A tryptophan lies in a loop just ahead of a helix rich in leucines and charged side chains. Together with neighbouring strands, they form the binding site on this target, a serine hydrolase family protein from Hyphomicrobiales. The binder is a nanobody, numbered sequentially along its chain. All structures and binding effects here are computed, not measured.

Target: MAISDIDVLVAPGWKGGDKDTWHAGWIEKLPHARRVEQRDFETPTLSDWTDEIEKQILLSERPVALVGHSLGALTIAHMADALAKLPVIAAFLVTPPELDGPSTIGPMLTGFQSMPTDPLPVPSFLVASRTDPFASYEFAEACANAWGSELIDAGDAGHINSDSGHGPWPEGLLRFGVLLKRARANI

Starting nanobody: QVQLVESGGGLVQPGGSLRLSCAASGSIFDITLMGWYRQAPGKQRELVAHILNFGYTDYADSVKGRFTISRDNAKNTVYLQMNSLKPEDTAVYYCNERSLDDSSVGSFGSGLYYSWGQGTQVTVSS

Here is the predicted structure of the unmutated complex.
């Protein structure tokens, strides 16, 4: 299965990410890649964000690989039951944030405070950074164990965005290629 | 161990064209990113273009529209077609291959293999 045989849906984080990040580059340069356009990136709710991802998967003409960054990655992880019934072949999850319970000062993130604990029904990679300001590495380990994702240690990589130097991201791209190869072997 | 052999460099007039080739041998991994970097005297080595064997291509802004990277997977050879050459394109051009061991994805910096060619000189001069 060539990369031109799949749709790549990119779920960015809170505020939509910036144009200089690696996933913006993937949208521009991959044959069938697009951003999931949320109605409101400033005041996300879990139900709105999962509903739009599901809608976009259903509109896709090809098998879908999901790519999530930050809050987008966490959104995808909440969709385990839905993804079992959709034409999704893989999930590439980058730096999901640790959003704690009722003491958190972030009411715009309605529904996101609980870590999802269901295993994903597709091959998945979780890329984590040891210096992520929004999640401990121990949180990422717990996510990978719960979701059945292969945990990938990016080292001291910040939040893996343009501020951390992740415009071009060859190591991420190579790992996405491996994920797609593994997804192909499962079908 | 991957070995990279570049060819096709030389002296050309401004506005001219050259085609670089890089033949790779000894690659054992299915996922490879090959490309071209260049280094002018006194400057840092910089990316020119790279190509993933699954069809992703990327270019430095300074060469977009003038340079085209392509790959023949059967020959493990990458080509750089360089058109509309300018004096600022003068540099040593190095082929690079990056590959990843499928079984060792779990840490950045492990399972990743890098190979560099010896370089080929491109000189754009009137």
């Amino acid at each position: 299965m060539a990369i031109s045989d799949i749709d790549v849906l990119v779920a960015p984080g809170w505020k939509g990410g910036d144009k200089d990040t690696w996933h913006a580059g993937w949208i521009e340069k991959l044959p069938h890649a697009r951003r999931v356009e949320q109605r409101d990136f400033e005041t996300p709710t879990l139900s709105d964000w999962t509903d739009e991802i599901e809608k976009q998967i259903l509109l896709s003409e090809r098998p879908v690989a999901l790519v999530g960054h930050s809050l987008g990655a966490l959104t995808i992880a909440h969709m385990a039951d839905a993804l079992a019934k959709l034409p999704v072949i893989a999930a590439f999850l980058v730096t999901p944030p640790e959003l704690d319970g009722p003491s958190t000062i972030g009411p715009m993130l309605t529904g996101f405070q609980s870590m999802p604990t269901d295993p994903l029904p597709v091959p998945s990679f979780l890329v984590a950074s040891r210096t992520d300001p929004f999640a401990s590495y121990e949180f990422a380990e717990a996510c990978a164990n719960a979701w059945g994702s292969e945990l990938i240690d990016a080292g001291d990589a910040g939040h893996i965005n343009s501020d951390s130097g992740h415009g071009p991201w060859p190591e991420g791209l190579l790992r996405f290629g491996v994920l797609l190869k593994r997804a192909r072997a499962n079908i | 161990q991957v070995q990279l052999v570049e060819s096709g460099g030389g002296l050309v007039q401004p506005g001219g064209s050259l085609r670089l080739s890089c033949a790779a041998s000894g690659s054992i991994f299915d996922i490879t990113l090959m490309g071209w970097y260049r280094q002018a005297p006194g400057k840092q080595r910089e990316l020119v273009a790279h190509i993933l064997n699954f069809g992703y291509t990327d270019y430095a802004d300074s060469v977009k529209g003038r340079f085209t990277i392509s790959r023949d997977n059967a020959k493990n050879t990458v080509y750089l077609q360089m058109n509309s050459l300018k004096p600022e394109d003068t540099a040593v051009y190095y082929c690079n291959e990056r590959s990843l061991d499928d079984s060792s994805v779990g840490s950045f910096g492990s399972g990743l293999y890098y190979s560099w060619g010896q370089g080929t000189q491109v000189t754009v001069s009137s």

The nanobody's CDR1 and CDR2 loops meet the target's Lys29, Leu30 and the helix running from Pro170 to Arg182. CDR3 crosses that helix and reaches Trp169 and the strand ending at Asp153. Each variant is compared with the parent, the best design so far.

## Variant 1

Are D30G and V105R good or bad for binding? Bad, by prediction. Removing CDR1's Asp30 costs a salt bridge with the target's Lys181. In CDR3, Val105 packs against the target's Phe125, Glu150 and Val178. Arginine pairs with Glu150 but sits near the like-charged Arg182, so repulsion and lost packing may offset the new bridge.

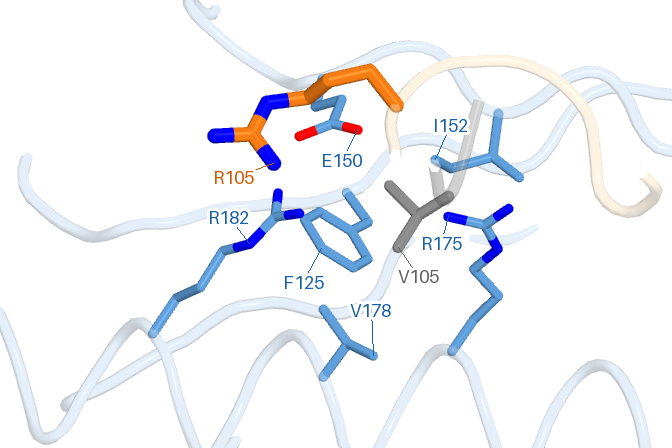
V105R near the target's Phe125, Glu150 and Arg182, with the old side chain gray, the new one orange and target residues blue. In every panel, a dashed line is a polar contact in that particular model; the discussion ignores those that don't recur across predictions.

## Variant 2

Imagine the parent with L52V, R98T and G109R: how does its affinity compare? It is predicted to be higher, and this becomes the parent. CDR2's residue 52 gives up the target's Leu173, CDR3's residue 98 gives up Pro170, and Arg109 finds no steady partner. Those contacts do not explain the gain, though the binder's Phe54 now packs on Leu173.

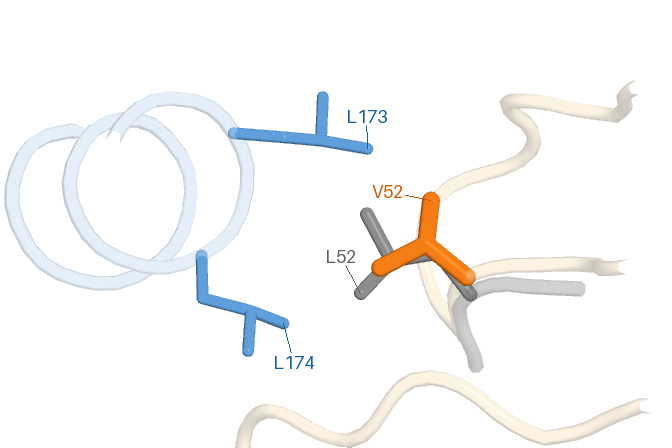
L52V beside the target's Leu173 and Leu174.

## Variant 3

What happens to binding with D30Y and Y56K? Predicted binding gets much weaker, and no reliable pose emerges. The parent's Asp30 pairs with the target's Lys181, while CDR2's Tyr56 lies against Trp26, Lys29, Leu30 and Leu173. Lysine there would replace a broad ring with a positive charge beside Lys29, a plausible mismatch.

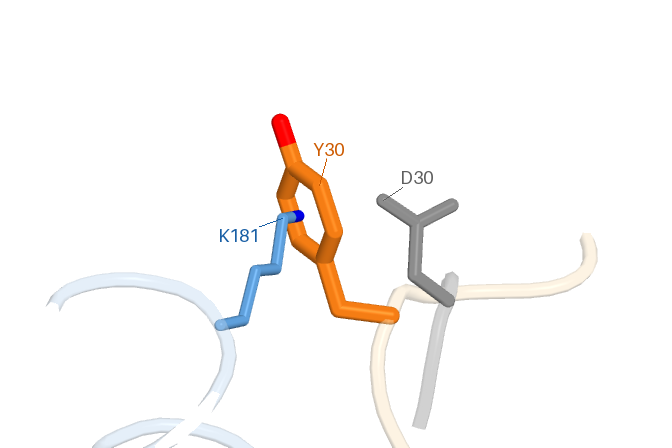
D30Y near the target's Lys181, with the variant laid onto the parent's pose.

## Variant 4

Do V52Y, N53F and G111D weaken the interaction? No, it is predicted to tighten, and all three are carried forward. In CDR2, Val52 only grazes the target's Leu174 and Asn53 has no steady contact. Their aromatic replacements cover the helix: Tyr52 meets Pro170, Leu173 and Leu174, and Phe53 meets Leu174, Gly177 and Val178. Glycine's missing side chain leaves room for a ring to approach.

CDR3's Asp111 adds a salt bridge to the target's Arg175, while the binder's Asp30 loses its own. Burying nonpolar surface probably helps, but no change is tested alone.

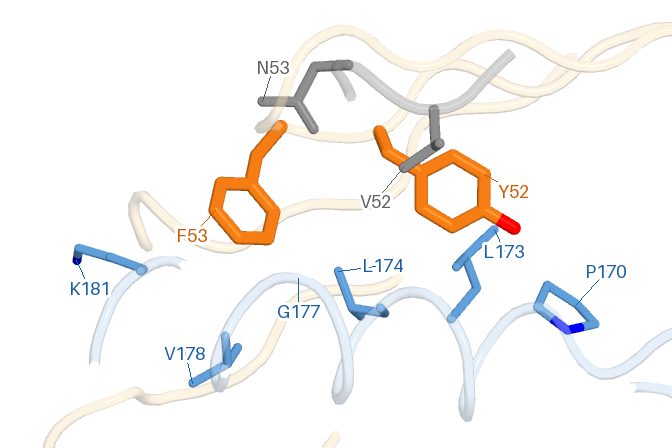
V52Y and N53F near the target's Pro170, Leu173, Leu174, Gly177 and Val178.

## Variant 5

Is complex formation favoured or disfavoured by Y52A and V105T? It is strongly disfavoured in the prediction. Ala52 scarcely reaches the target's Leu173, and the neighbouring Phe53 loses its hold on Leu174 and Val178. Thr105 keeps the target's Glu150 but loses Phe125 and Arg182. Both changes strip away nonpolar contact, so either may contribute.

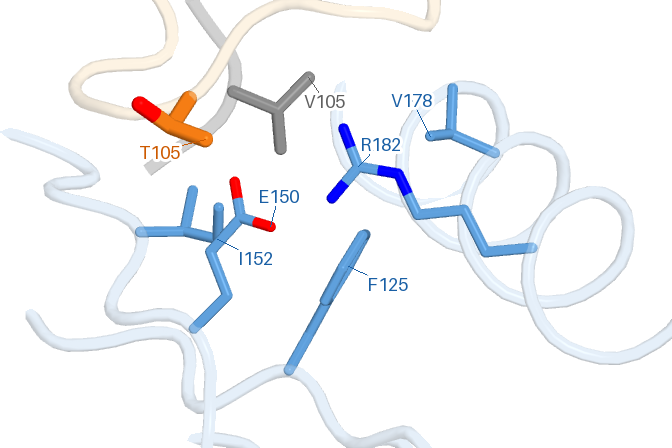
V105T near the target's Phe125, Glu150 and Arg182.

## Variant 6

Do Y52D, S107Y and Y114N help or harm binding? They are predicted to harm it greatly, leaving no trustworthy pose. CDR3's Ser107 and Tyr114 only brush the target in the parent. Suspicion therefore falls on Asp52, which would put a charge against the target's nonpolar Pro170, Leu173 and Leu174.

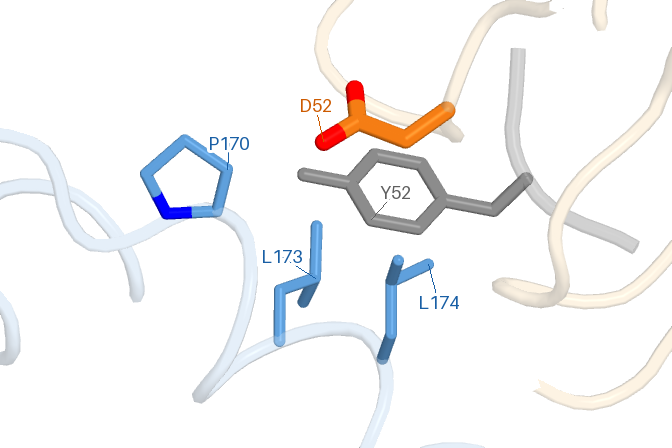
Y52D beside the target's Pro170, Leu173 and Leu174.

## Variant 7

How would affinity compare if the parent carried F108Y and D111N? Predicted affinity is roughly unchanged, and the parent stays. In this comparison, both rings at CDR3's position 108 touch the target only lightly. Asn111 replaces the salt bridge to the target's Arg175 with a hydrogen bond, suggesting that a neutral partner can serve.

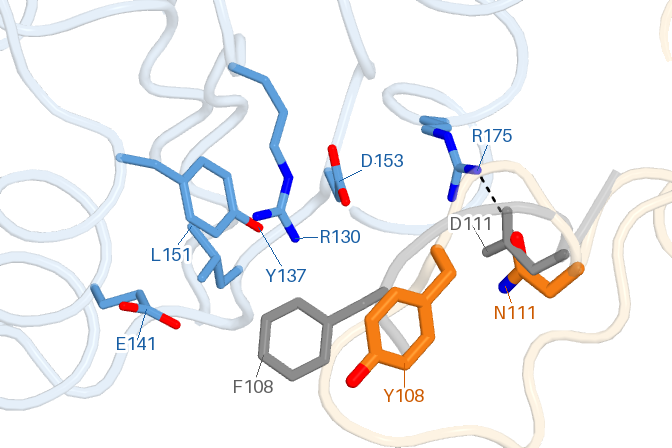
F108Y and D111N near the target's Leu151, Asp153 and Arg175.

## Variant 8

What do R109A and L112M, both in CDR3, do to binding? Predicted binding improves, and both enter the parent. Arg109 merely skims the target around Asp153, and alanine makes no steady contact. Met112 packs on the target's Glu171 as leucine does. The binder's Leu100 gains contact with Val178 and its Phe108 with Gly172, so the loop may settle more closely.

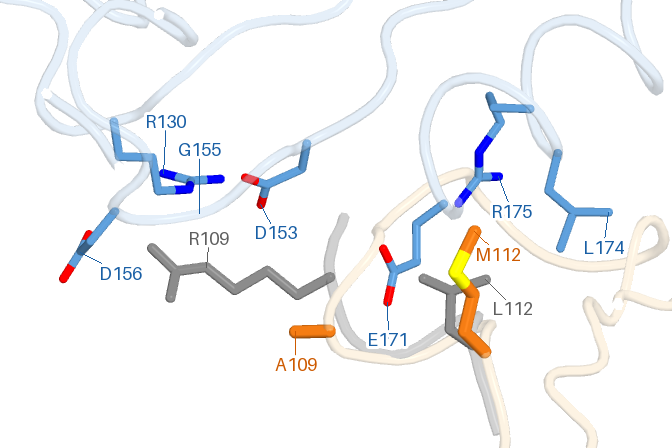
L112M and R109A near the target's Asp153, Glu171 and Arg175.

## Variant 9

Do F54N, D111E and Y114R weaken the interaction? Yes, the predicted loss is large, and the pose shifts. CDR2's Phe54 covers the target's Ile3, Leu173 and Gly177, whereas asparagine sits by Lys29, Leu30 and Leu173. Glu111 loses the bridge to the target's Arg175 despite keeping its charge, and Arg114 loses tyrosine's hydrogen bond to Glu171. These simultaneous losses cannot be separated.

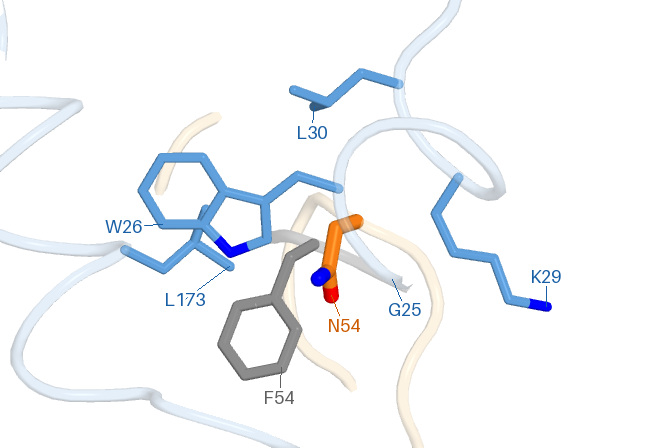
F54N near the target's Lys29, Leu30 and Leu173, with the old binder laid onto the new pose.

## Variant 10

Do L33Y, F54Y and F108L favour or disfavour the complex? They are predicted to disfavour it strongly. CDR1's Tyr33 keeps the target's Pro170 and Leu174, and Tyr54 keeps its packing and adds a hydrogen bond to Leu173's backbone.

The visible loss is at binder position 108. In this parent, phenylalanine nestles among the target's Val127, Ile152, Ala154, Trp169, Glu171, Gly172 and Arg175, with a backbone hydrogen bond to Asp153. Leucine retains only Ile152, Ala154 and Arg175, and probably underfills the pocket.

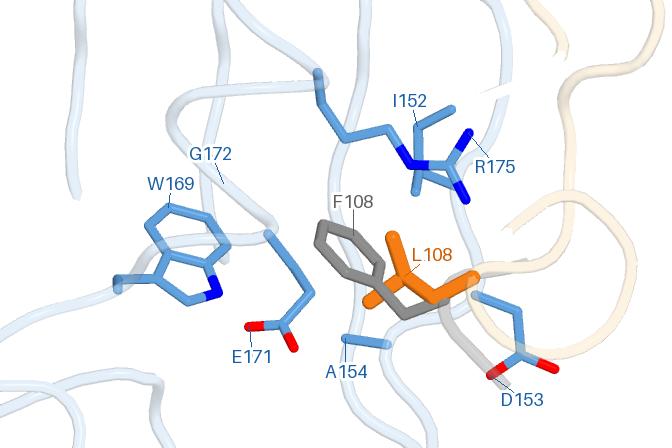
F108L among the target's Ile152, Ala154, Trp169 and Arg175.

## Variant 11

Are I31W and T32Y, in CDR1, good or bad for binding? Very bad, by prediction. Ile31 packs on the target's Leu174, Val178 and Lys181, and tryptophan exchanges Leu174 for Gly177. Position 32 hardly touches Leu174 either way. Two bulky rings might strain the loop, but the contacts do little to explain so large a loss.

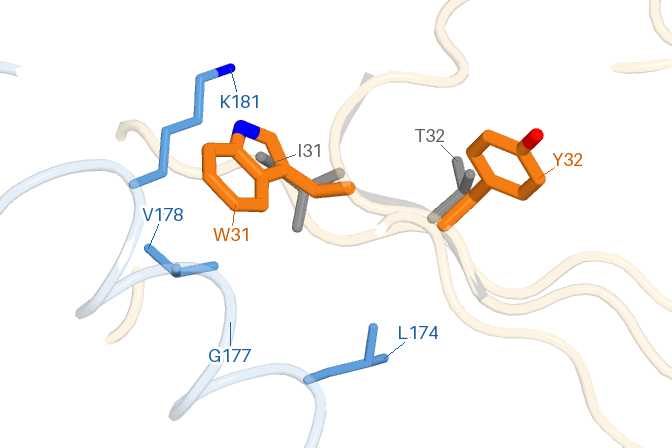
I31W and T32Y near the target's Leu174, Gly177, Val178 and Lys181.

## Variant 12

Picture the parent with D30Y, F53R and F108W: is its affinity higher or lower? Predicted affinity is far lower. Tyr30 adds only a glancing contact with the target's Lys181. Arg53 abandons Leu174 and Gly177, and Trp108 packs only on Asp153, perhaps because it is too large for the pocket. Two nonpolar anchors go at once.

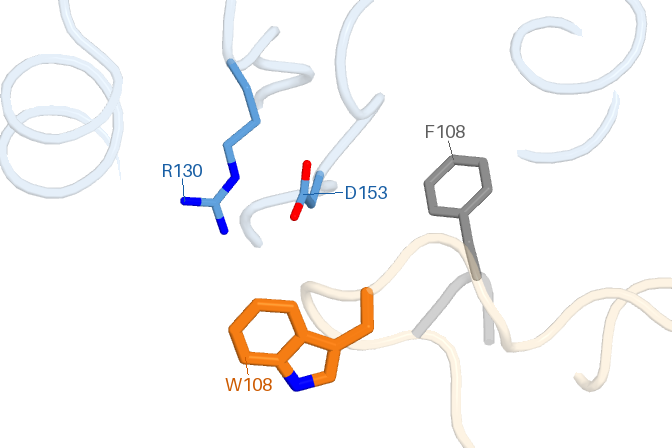
F108W near the target's Arg130 and Asp153, with the old binder laid onto the new pose.

## Variant 13

What happens to binding with Y56S, D102G and Y114N? It is predicted to weaken sharply. Ser56 barely reaches the target's Lys29 and Leu30 and loses Leu173. CDR3's Gly102 trades a salt bridge with Arg182 for a backbone hydrogen bond, and Asn114 loses the bond to Glu171. All three shorter residues plausibly lack the necessary reach.

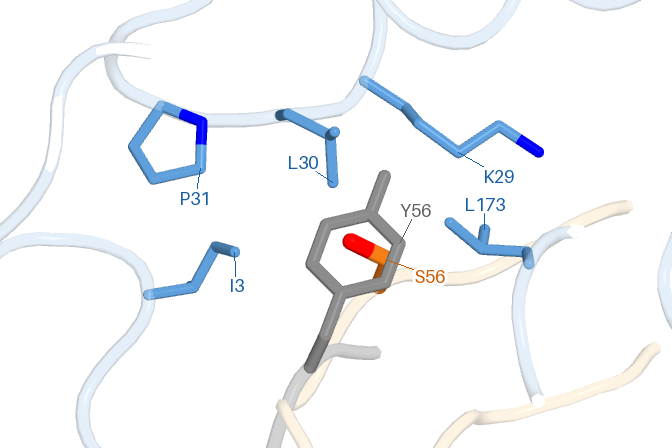
Y56S near the target's Lys29, Leu30 and Leu173.

## Variant 14

Do L100V and D111N weaken the interaction? Yes, greatly, according to the prediction. CDR3's Leu100 spans the target's Leu174, Arg175 and Val178, but valine reaches only Leu174. Asn111 again hydrogen-bonds to Arg175. Since D111N appears tolerated in variant 7, the shortened residue 100 is the likelier cause, although that parent differs.

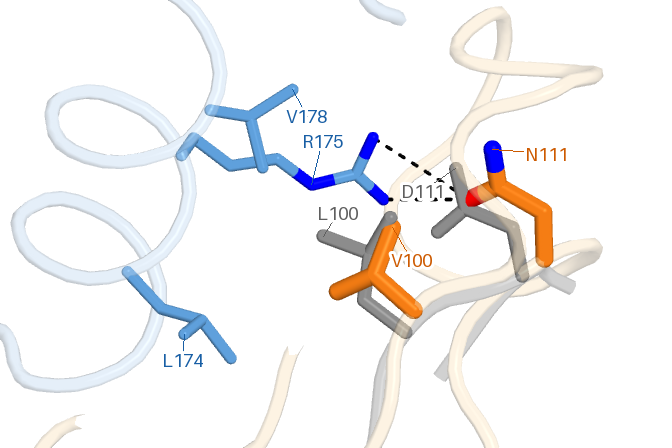
L100V and D111N beside the target's Leu174, Arg175 and Val178.

## Variant 15

Is complex formation favoured by L33I and G106R? No, the model strongly disfavours it. Ile33 keeps the target's Leu174 but loses Pro170. CDR3's Arg106 preserves glycine's backbone bond to the target's Asp153 and adds a salt bridge to Glu150. However, the binder's Asp111 loses Arg175 and its Leu100 loses Val178, so the new bridge may come at the cost of the loop's fit.

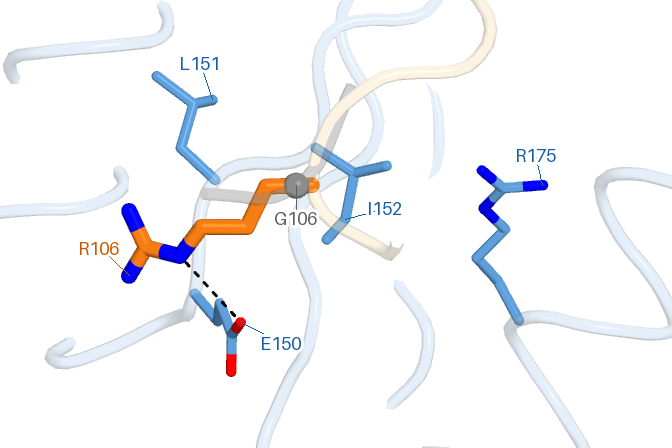
G106R near the target's Glu150, Ile152 and Arg175.

## Variant 16

Are T32Y, F54L and F108Q good or bad for binding? The prediction says bad. Tyr32, like threonine, only brushes the target's Leu174. Leu54 keeps Ile3, gaining a backbone bond to it, and exchanges Leu173 and Gly177 for Leu180. Polar Gln108 loses the pocket packing and the bond to Asp153, probably the greater cost.

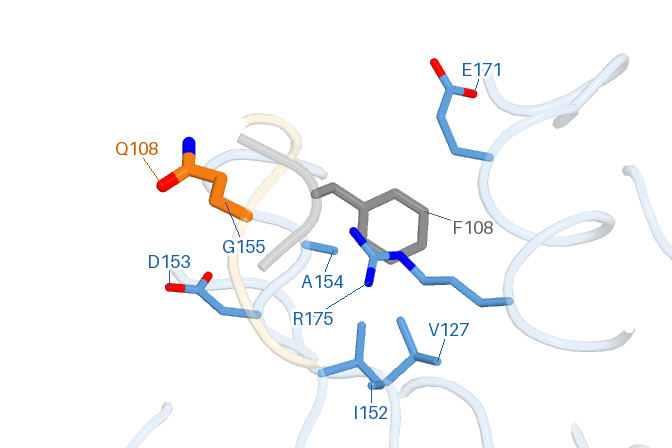
F108Q near the target's Asp153, Ala154 and Arg175.

## The best design and what the target wants

Variant 8 is the best overall, predicted to bind far better than the start through a confidently modelled interface. It carries L52Y, N53F, R98T, G109A, G111D and L112M.

Final nanobody: QVQLVESGGGLVQPGGSLRLSCAASGSIFDITLMGWYRQAPGKQRELVAHIYFFGYTDYADSVKGRFTISRDNAKNTVYLQMNSLKPEDTAVYYCNETSLDDSSVGSFASDMYYSWGQGTQVTVSS

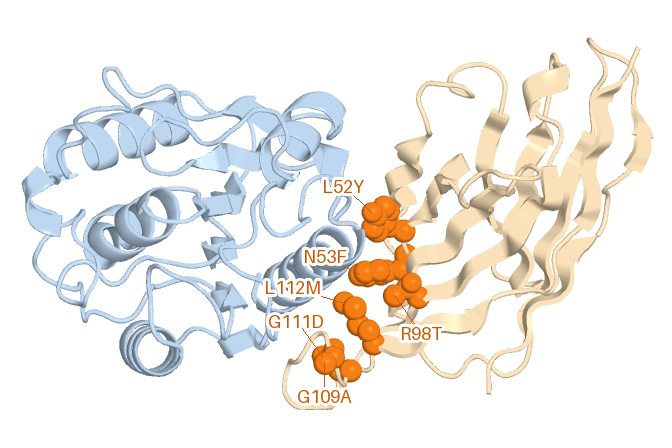
The final complex, with the target pale blue, the binder pale orange and side chains that differ from the start as orange spheres.

The predictions favour broad nonpolar coverage of the target's helix around Leu173, Leu174, Gly177 and Val178. The binder supplies it with aromatic rings at 52, 53, 54 and 56, flanked by Ile31, Leu33 and Leu100. Phenylalanine at 108 best suits the pocket by the target's Trp169, while backbone bonds from 106 and 108 hold Asp153.

Around this core, the modelled interface pairs the binder's Asp58, Asp102 and Asp111 with the target's Lys29, Arg182 and Arg175, respectively, and Tyr114 hydrogen-bonds to Glu171. Because the changes come in groups, individual preferences remain inferences. The predictions argue against replacing the CDR2 rings with small or charged residues, shortening Leu100, crowding CDR1, resizing Phe108 substantially, or reaching for the target's Glu150 with arginine.